# Maturing a Minibinder Against a Polymerase Beta Nucleotidyltransferase Domain Protein

The target is a polymerase beta nucleotidyltransferase domain-containing protein from Candidatus Aerophobetes.

Target sequence: MERPSLNIYDREKRQSRMPIRKELKRYDLQFVREKLSPFFTKSRVILAYLFGSQVKGEIGPMSDIDIAVLWNKDEKEKLKKSLLLQSQIKERLCAEYIEVGSLNDQTLSFCYNVIKDGICIFGKEKDRVEYETSILNEYLDFSYLAEEYNRAFSQAIRKEK

Starting minibinder, the first parent sequence: MSIFEEVKELFKAFKKAKKADSDERRKYLRSTLKQLEELFKDLEKDGGDEVDEDLIFIIEFIMEIVEYKMNQ

Backbone model:
Amino acid sequence: MERPSLNIYDREKRQSRMPIRKELKRYDLQFVREKLSPFFTKSRVILAYLFGSQVKGEIGPMSDIDIAVLWNKDEKEKLKKSLLLQSQIKERLCAEYIEVGSLNDQTLSFCYNVIKDGICIFGKEKDRVEYETSILNEYLDFSYLAEEYNRAFSQAIRKEK
Amino acid sequence: MSIFEEVKELFKAFKKAKKADSDERRKYLRSTLKQLEELFKDLEKDGGDEVDEDLIFIIEFIMEIVEYKMNQ
């Protein structure tokens, strides 16, 4: 079976070319970025991701556009601002199937899947790298602890020379 | 040691190194990137019929942030 191959020496070019599986199937990604950026800027969103069926290529007639936004830690009205943003985007795009949720209020597993499978559509590269590194760090720490417990248990049961 | 365990250890070492602003930090980052590239090649060779998408993402992301920090 053939596997996708990554050319590490072309990493900069690879980052500027989204993988086919991560591109929007229904909408132009550049169009989405251009139309939505003013809303994220005005609302002071730090990062925004597109995820869900539009990213994974599971497109149906009534596919939702799922947006996850990251707010500043000090933001006190994240839910209210996310719902307002949702309404503003729905109105601007004349679309009913848009949901905006806050990454700040989600589980680690959800956030990890968003950074892994989603597409970042707004934010500074420095902020994206910092956030995704933080999520990956927590995710790896959780997985590492589970593996260490399993390994220690297995070694205690099994005698070693 | 499993490839997953090697990636976790490289990521932890990378986190410690990224705080330094020195020629030794850049040397370390370059060595880390080389090790990640070798791990990725081994993964491609040993993958069989299924590819661990989480492991691929993790390796690719760590290589991305190492390269980002090298260019700071």

Structures and binding effects alike are a prediction model's output, best read as reasonable guesses; nothing here was measured.

## Phe40Trp, Gly47Gln and Glu60Tyr

This variant carried three mutations. On the binder's helix 2, Phe40 packed on the target's Ile8, while Gly47 had no steady contact. On helix 3, the backbone of Glu60 hydrogen-bonded to the target's Arg11.

Predicted affinity was essentially unchanged, so the parent sequence stayed as it was. Trp40 lost its predecessor's contact, Gln47 found none, and Tyr60 packed on the target's Arg14 and Met18 as the pose shifted. The new packing at position 60 may simply have offset what was lost elsewhere.

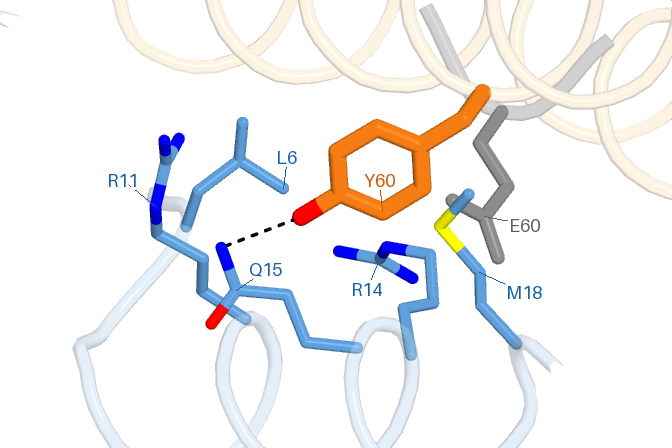
Close-up of Glu60Tyr, with the old side chain in gray, the new one in orange and target residues including Arg11, Arg14 and Met18 in blue. Dashes in these pictures mark polar contacts in a single prediction; the text counts only contacts that most of the models share.

## Phe57Asp

Phe57, on the binder's helix 3, packed against the target's Tyr112, Ile115 and Lys116. The mutation replaced its aromatic ring with a short, negatively charged side chain.

Predicted affinity fell steeply, and the parent sequence was kept. The model could no longer place the binder with confidence. A likely reason is that aspartate cannot replace the ring's broad nonpolar surface, even with a lysine nearby to attract its charge.

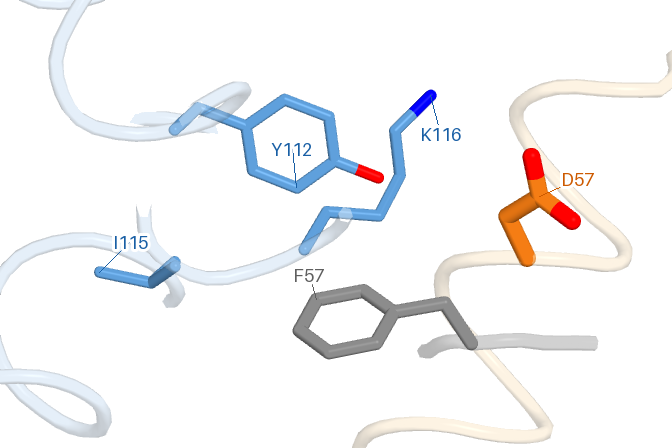
Close-up of Phe57Asp with the target's Tyr112, Ile115 and Lys116.

## Phe57Trp, Glu64Arg and Ile65Phe

Three helix 3 residues changed together. Phe57 had the contacts just described. Glu64 packed on the target's Arg11 and formed a salt bridge with its Arg128, and Ile65 packed on the target's Val129.

Predicted affinity was lower, though not as drastically as with Phe57Asp, and the parent sequence did not change. Without a confident pose, there were no new contacts to interpret. The loss belongs to the combination; it cannot be assigned to the larger ring at 57, the reversed charge at 64 or the new ring at 65.

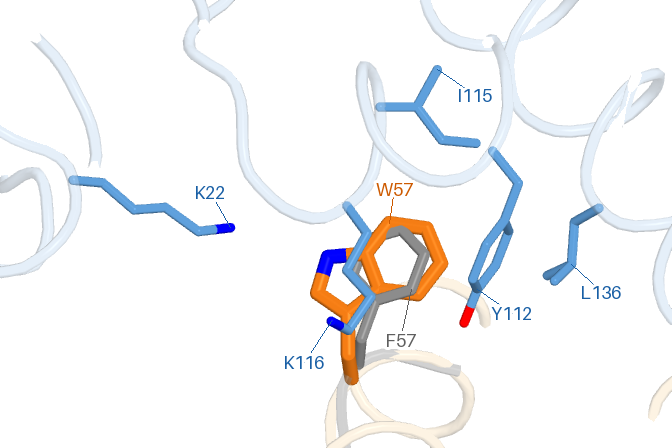
Close-up of Phe57Trp, with the variant laid onto the earlier design's pose, near the target's Tyr112, Ile115, Lys116 and Leu136.

## Phe61Ala

Phe61, also on helix 3, packed on the target's Glu132, Thr133 and Leu136. The mutation cut this large ring back to a single methyl group.

Predicted affinity rose, and this variant became the new parent sequence. Ala61 itself made only slight contact with Leu136. As the pose shifted, however, binder Lys8 gained a salt bridge with the target's Asp141 and Ile65 added packing on Thr133, while Ile58 lost its packing on Leu136. The smaller side chain probably gave the helix room to settle differently.

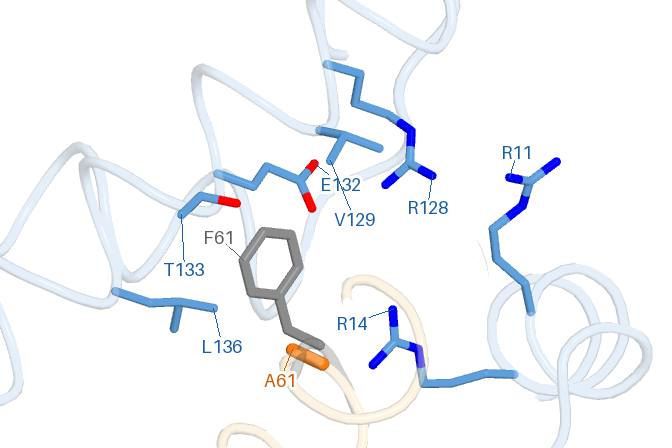
Close-up of Phe61Ala with the target's Glu132, Thr133 and Leu136 among the residues drawn.

## Asp54Glu, Tyr68Asn and Asn71Phe

All three mutations lay on helix 3. Asp54 packed on and hydrogen-bonded to the target's Tyr112 and formed a salt bridge with Lys116. Tyr68 packed on the target's Glu125 and Val129, whereas Asn71 had no steady contact.

There was a large predicted loss, and the parent sequence remained in place. The model offered no reliable pose. Glutamate keeps the negative charge of aspartate, but asparagine lacks tyrosine's ring, so lost packing at position 68 may have contributed. The combination leaves each mutation's share unknown.

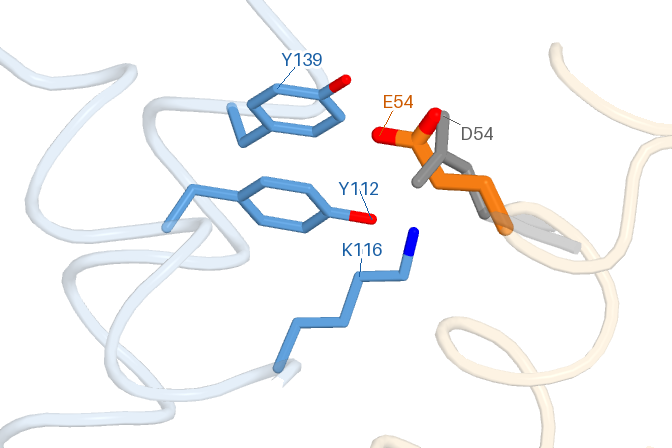
Close-up of Asp54Glu, with the variant laid onto the earlier design's pose, near the target's Tyr112, Lys116 and Tyr139.

## Glu44Arg

Glu44 sat on helix 2 without a steady target contact. The mutation reversed its charge.

Predicted affinity barely moved, and the parent sequence was retained. Arg44 made no steady contact either, although the pose shifted. With no target partner before or after, a small effect is unsurprising.

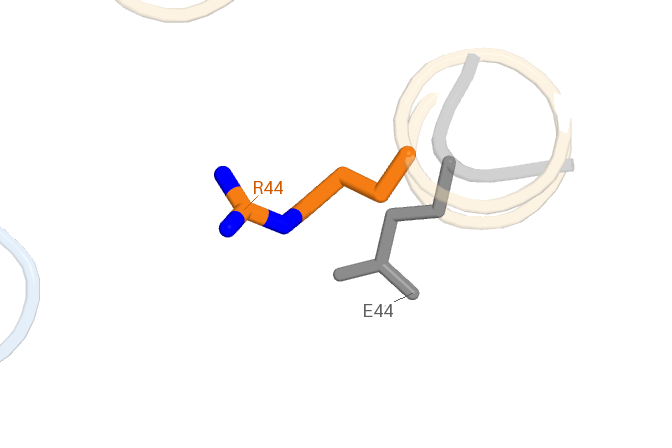
Close-up of Glu44Arg, with the old binder laid onto the new pose and no target residue close enough to be drawn.

## Lys15Phe

On helix 1, Lys15 both hydrogen-bonded to and packed on the target's Asn137. Phenylalanine brought a ring but no charge or hydrogen-bonding group.

The prediction was again roughly level, so the mutation was not carried forward. Phe15 packed on the target's Thr133 and Asn137 in a shifted pose. Its added packing may have compensated for the missing hydrogen bond.

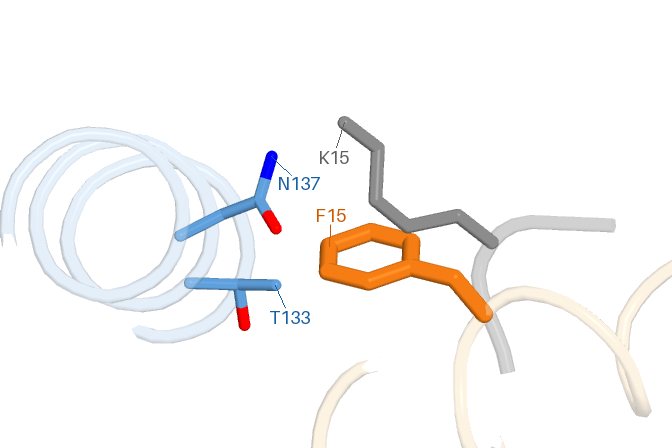
Close-up of Lys15Phe with the target's Thr133 and Asn137.

## Phe4Met, Phe57Leu and Glu60Gly

Phe4, on helix 1, packed on the target's Leu140, Ser143 and Glu147. Phe57 still covered Tyr112, Ile115 and Lys116, and Glu60 only grazed Arg14.

Predicted affinity was far lower, and the parent sequence stood. No confident pose emerged. Two aromatic rings were lost at once, which probably reduced packing, but glycine can also loosen a helix. The variant does not reveal which mutation mattered most.

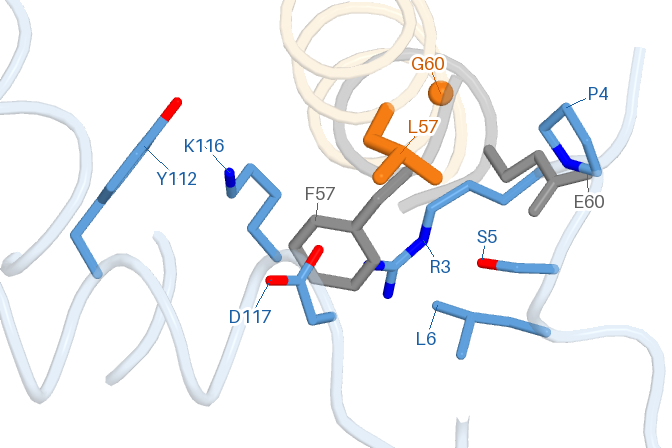
Close-up of Phe57Leu and Glu60Gly with target residues including Leu6, Tyr112 and Lys116.

## Ile65Phe

Ile65 packed on the target's Val129 and Thr133. This mutation had appeared earlier alongside Phe57Trp and Glu64Arg; here it was tested alone, with Ala61 already in the parent sequence.

Predicted affinity was higher, and the variant became the parent sequence. Phe65 packed on Val129, Glu132, Thr133 and Leu136. The larger ring likely helped by covering more of the target's surface.

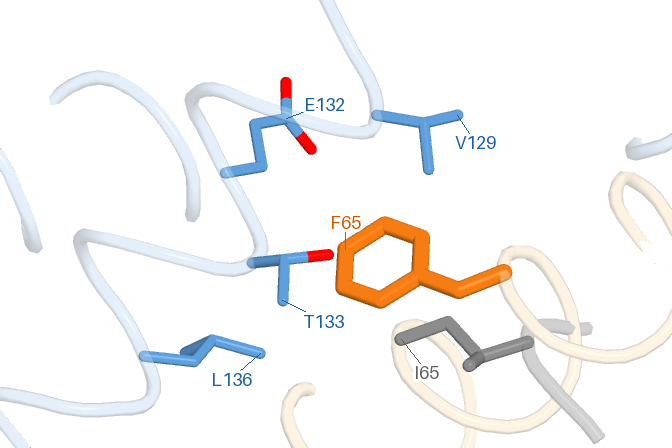
Close-up of Ile65Phe with the target's Val129, Glu132, Thr133 and Leu136.

## Lys8Met

Lys8, on helix 1, packed on the target's Leu140. Methionine is also long and flexible, but uncharged.

A large predicted loss followed, leaving the parent sequence unchanged. Met8 still packed on Leu140, so that contact does not explain the result. In the shifted pose, Phe11 and Phe65 both lost packing on Leu136, Asp54 gained packing on Lys116, and Glu64 came near the like-charged Glu132. Losing a positive charge close to the target's acidic residues may also have hurt, though the contacts do not fully account for so large a fall.

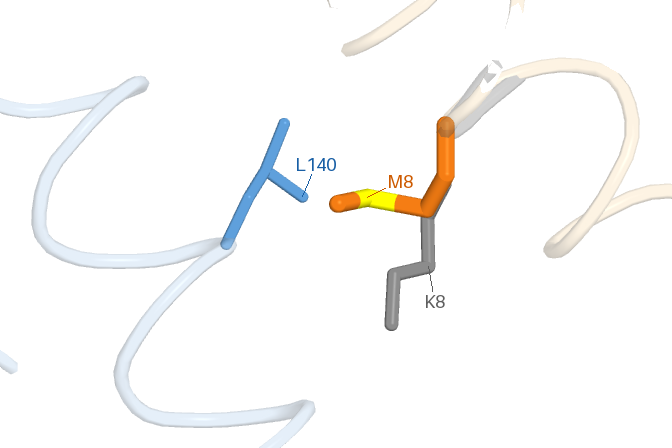
Close-up of Lys8Met, with the old binder laid onto the new pose, near the target's Leu140.

## Phe4Leu, Lys8Arg and Glu64Arg

Phe4 and Lys8 both packed on the target's Leu140. Glu64 formed a salt bridge with Arg128 but also lay near Glu125, which carries the same charge.

The combination brought a predicted gain and was carried forward as the parent sequence. Leu4 packed on Ser143 and Glu147. Arg8 formed a salt bridge with Asp141 and packed on Tyr144, while Arg64 paired with Glu132 despite lying near the like-charged Arg128. Better charge pairing with the target's acidic residues is a plausible reason, but the three contributions cannot be separated.

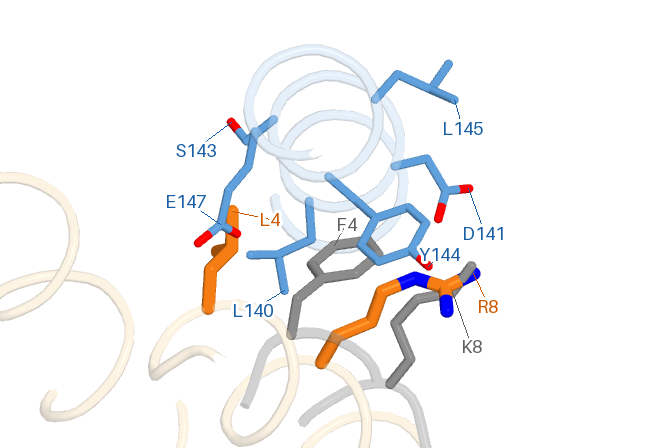
Close-up of Phe4Leu and Lys8Arg with target residues including Leu140, Asp141, Ser143, Tyr144 and Glu147.

## Ile58Gln

Ile58, on helix 3, packed on the target's Leu136, Tyr139 and Leu140. The mutation put a polar amide in place of a branched hydrocarbon side chain.

Predicted affinity dropped sharply, and the parent sequence was kept. The variant had no dependable pose. Glutamine is probably too polar for a position surrounded by these largely nonpolar contacts.

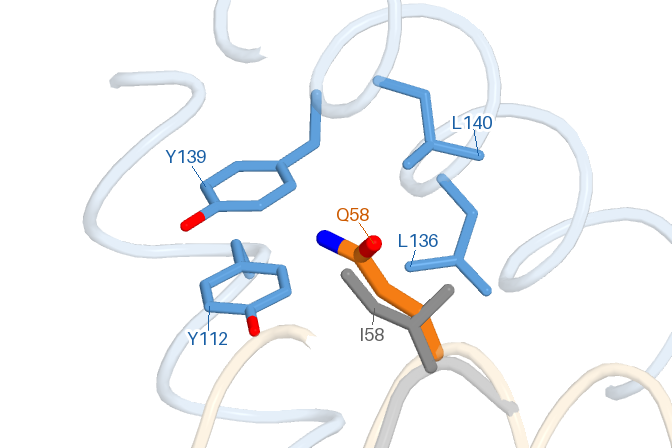
Close-up of Ile58Gln, with the variant laid onto the earlier design's pose, near the target's Tyr112, Leu136, Tyr139 and Leu140.

## Ser2Thr, Val51Gln and Ile58Gln

Here Ile58Gln returned with two loop mutations. Ser2 made only marginal contact with the target's Glu147, and Val51 had no steady contact. Ile58 packed as before.

Predicted affinity was again much lower, so the parent sequence did not change. The pose was uncertain once more. Since Ile58Gln alone had produced a similarly large loss, it probably accounts for much of this one; the loop mutations offered no visible rescue.

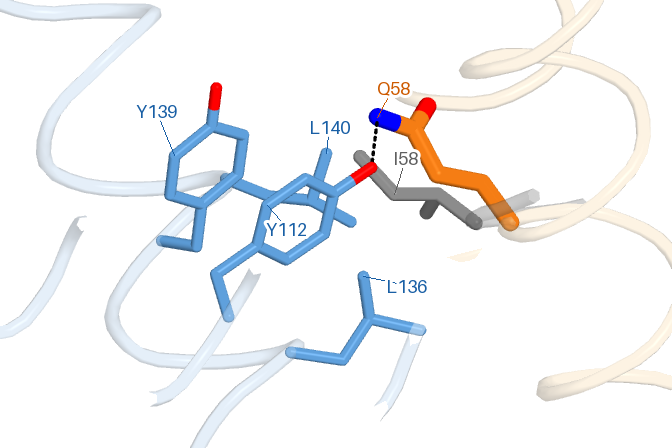
Close-up of Ile58Gln, from the variant that also carried Ser2Thr and Val51Gln, with the target's Tyr112, Leu136, Tyr139 and Leu140.

## Leu4Phe, Asp54Glu and Phe57Trp

Leu4 packed on the target's Ser143 and Glu147. Asp54 packed on and hydrogen-bonded to Tyr112 and formed a salt bridge with Lys116, while Phe57 packed on Tyr112, Ile115 and Lys116.

Predicted affinity fell, and the parent sequence was retained. Phe4 gained packing on Leu140 and Tyr144, and Trp57 kept all three of its predecessor's contacts. Glu54 hydrogen-bonded to Tyr112 and Tyr139 but lost the salt bridge with Lys116. Elsewhere, Ile62 gained packing on Leu136, Ile58 lost Tyr139 and Phe65 lost Leu136. The lost charge pair may have contributed, but the mutations were not isolated.

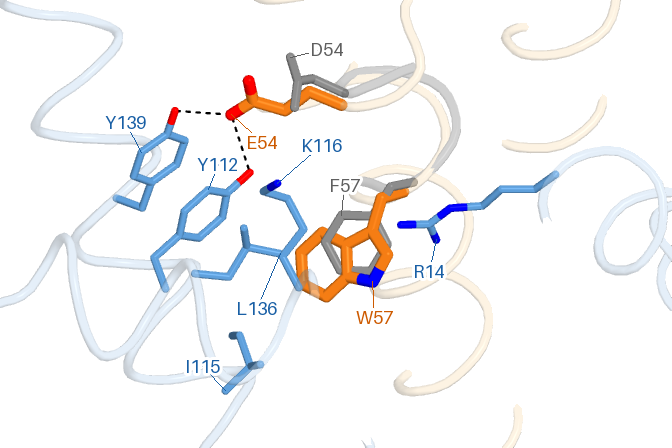
Close-up of Phe57Trp and Asp54Glu, with the old binder laid onto the new pose, near the target's Tyr112, Ile115, Lys116 and Tyr139.

## Phe11Ser, Ile58Met and Glu60Arg

Phe11, on helix 1, packed on the target's Thr133, Leu136, Asn137 and Leu140. Ile58 packed on Leu136, Tyr139 and Leu140, while Glu60 had no steady contact.

The predicted loss was large, and the parent sequence stayed. No trustworthy pose was available. Serine is small and polar, so it probably could not replace Phe11's broad packing, although the other two mutations may also have contributed.

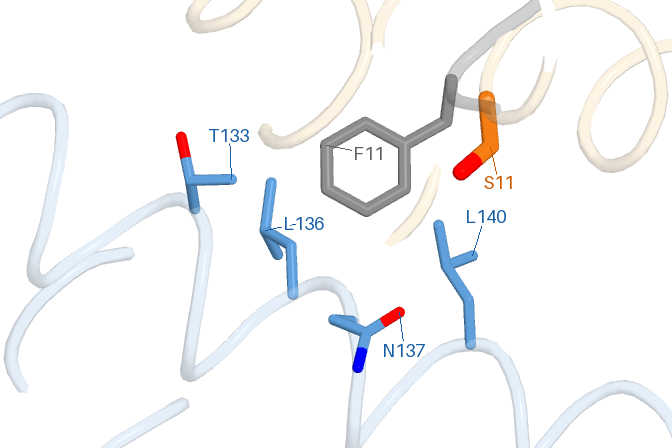
Close-up of Phe11Ser, with the variant laid onto the earlier design's pose, near the target's Thr133, Leu136, Asn137 and Leu140.

## Phe14Tyr and Lys18Arg

Both mutations were on helix 1. Phe14 lightly touched the target's Thr133, and Lys18 had no steady contact.

Predicted affinity rose, and the variant became the parent sequence. Tyr14 packed on and hydrogen-bonded to Thr133, while Arg18 formed a salt bridge with Glu130. Arg8 exchanged its salt bridge with Asp141 for one with Glu147 and hydrogen-bonded to the backbone of Ser143. The added polar and charged contacts likely helped, but the two mutations' shares remain unknown.

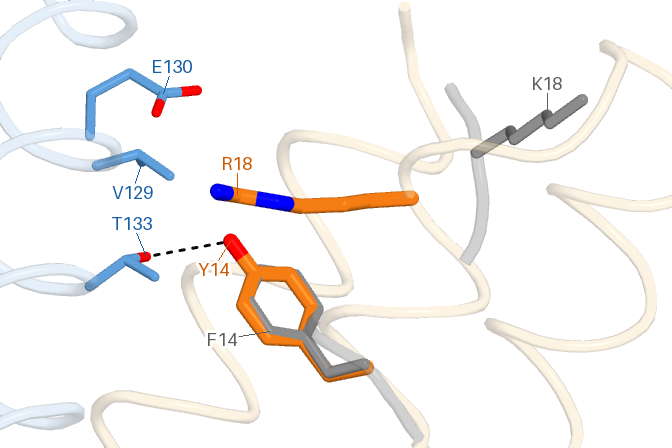
Close-up of Phe14Tyr and Lys18Arg, with the old binder laid onto the new pose, near the target's Val129, Glu130 and Thr133.

## The Best Sequence

That last parent sequence was the best overall, with far higher predicted affinity than the starting design. It combined Phe4Leu, Lys8Arg, Phe14Tyr, Lys18Arg, Phe61Ala, Glu64Arg and Ile65Phe.

Best sequence: MSILEEVRELFKAYKKARKADSDERRKYLRSTLKQLEELFKDLEKDGGDEVDEDLIFIIEAIMRFVEYKMNQ

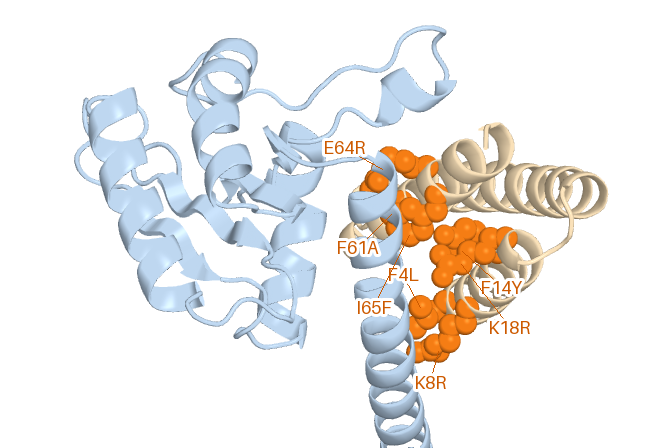
The whole final complex, with the target in pale blue, the binder in pale orange and the side chains that differ from the start as orange spheres.

## What This Target Wants from a Binder

The predictions favor a nonpolar core on helices 1 and 3, surrounded by well-placed charges. Position 57 should keep phenylalanine against the target's Tyr112, Ile115 and Lys116: aspartate alone was very costly, while tryptophan and leucine appeared only in weaker combinations. Position 58 favors isoleucine and should not receive glutamine. Phe11 is best kept for its broad packing, though serine there was tested only in company.

Size must suit the position. Alanine was favored at 61 and phenylalanine at 65, each when tested alone in its own parent sequence.

Around this core, the target's acidic residues favor positive charge. Position 8 should avoid methionine; arginine there belonged to a successful combination, as did arginine at 18. Arginine at 64 is less certain, having appeared in one weaker and one stronger combination. Asp54 is a sensible choice opposite Lys116, since both combinations containing glutamate there were weaker. Tyrosine at 14 and 68 offers useful contacts, but neither position was tested in isolation.

Position 15 tolerated either lysine or phenylalanine, and position 44 tolerated a charge reversal. The predictions therefore favor protecting the helix 1 and helix 3 contacts before spending mutations on helix 2.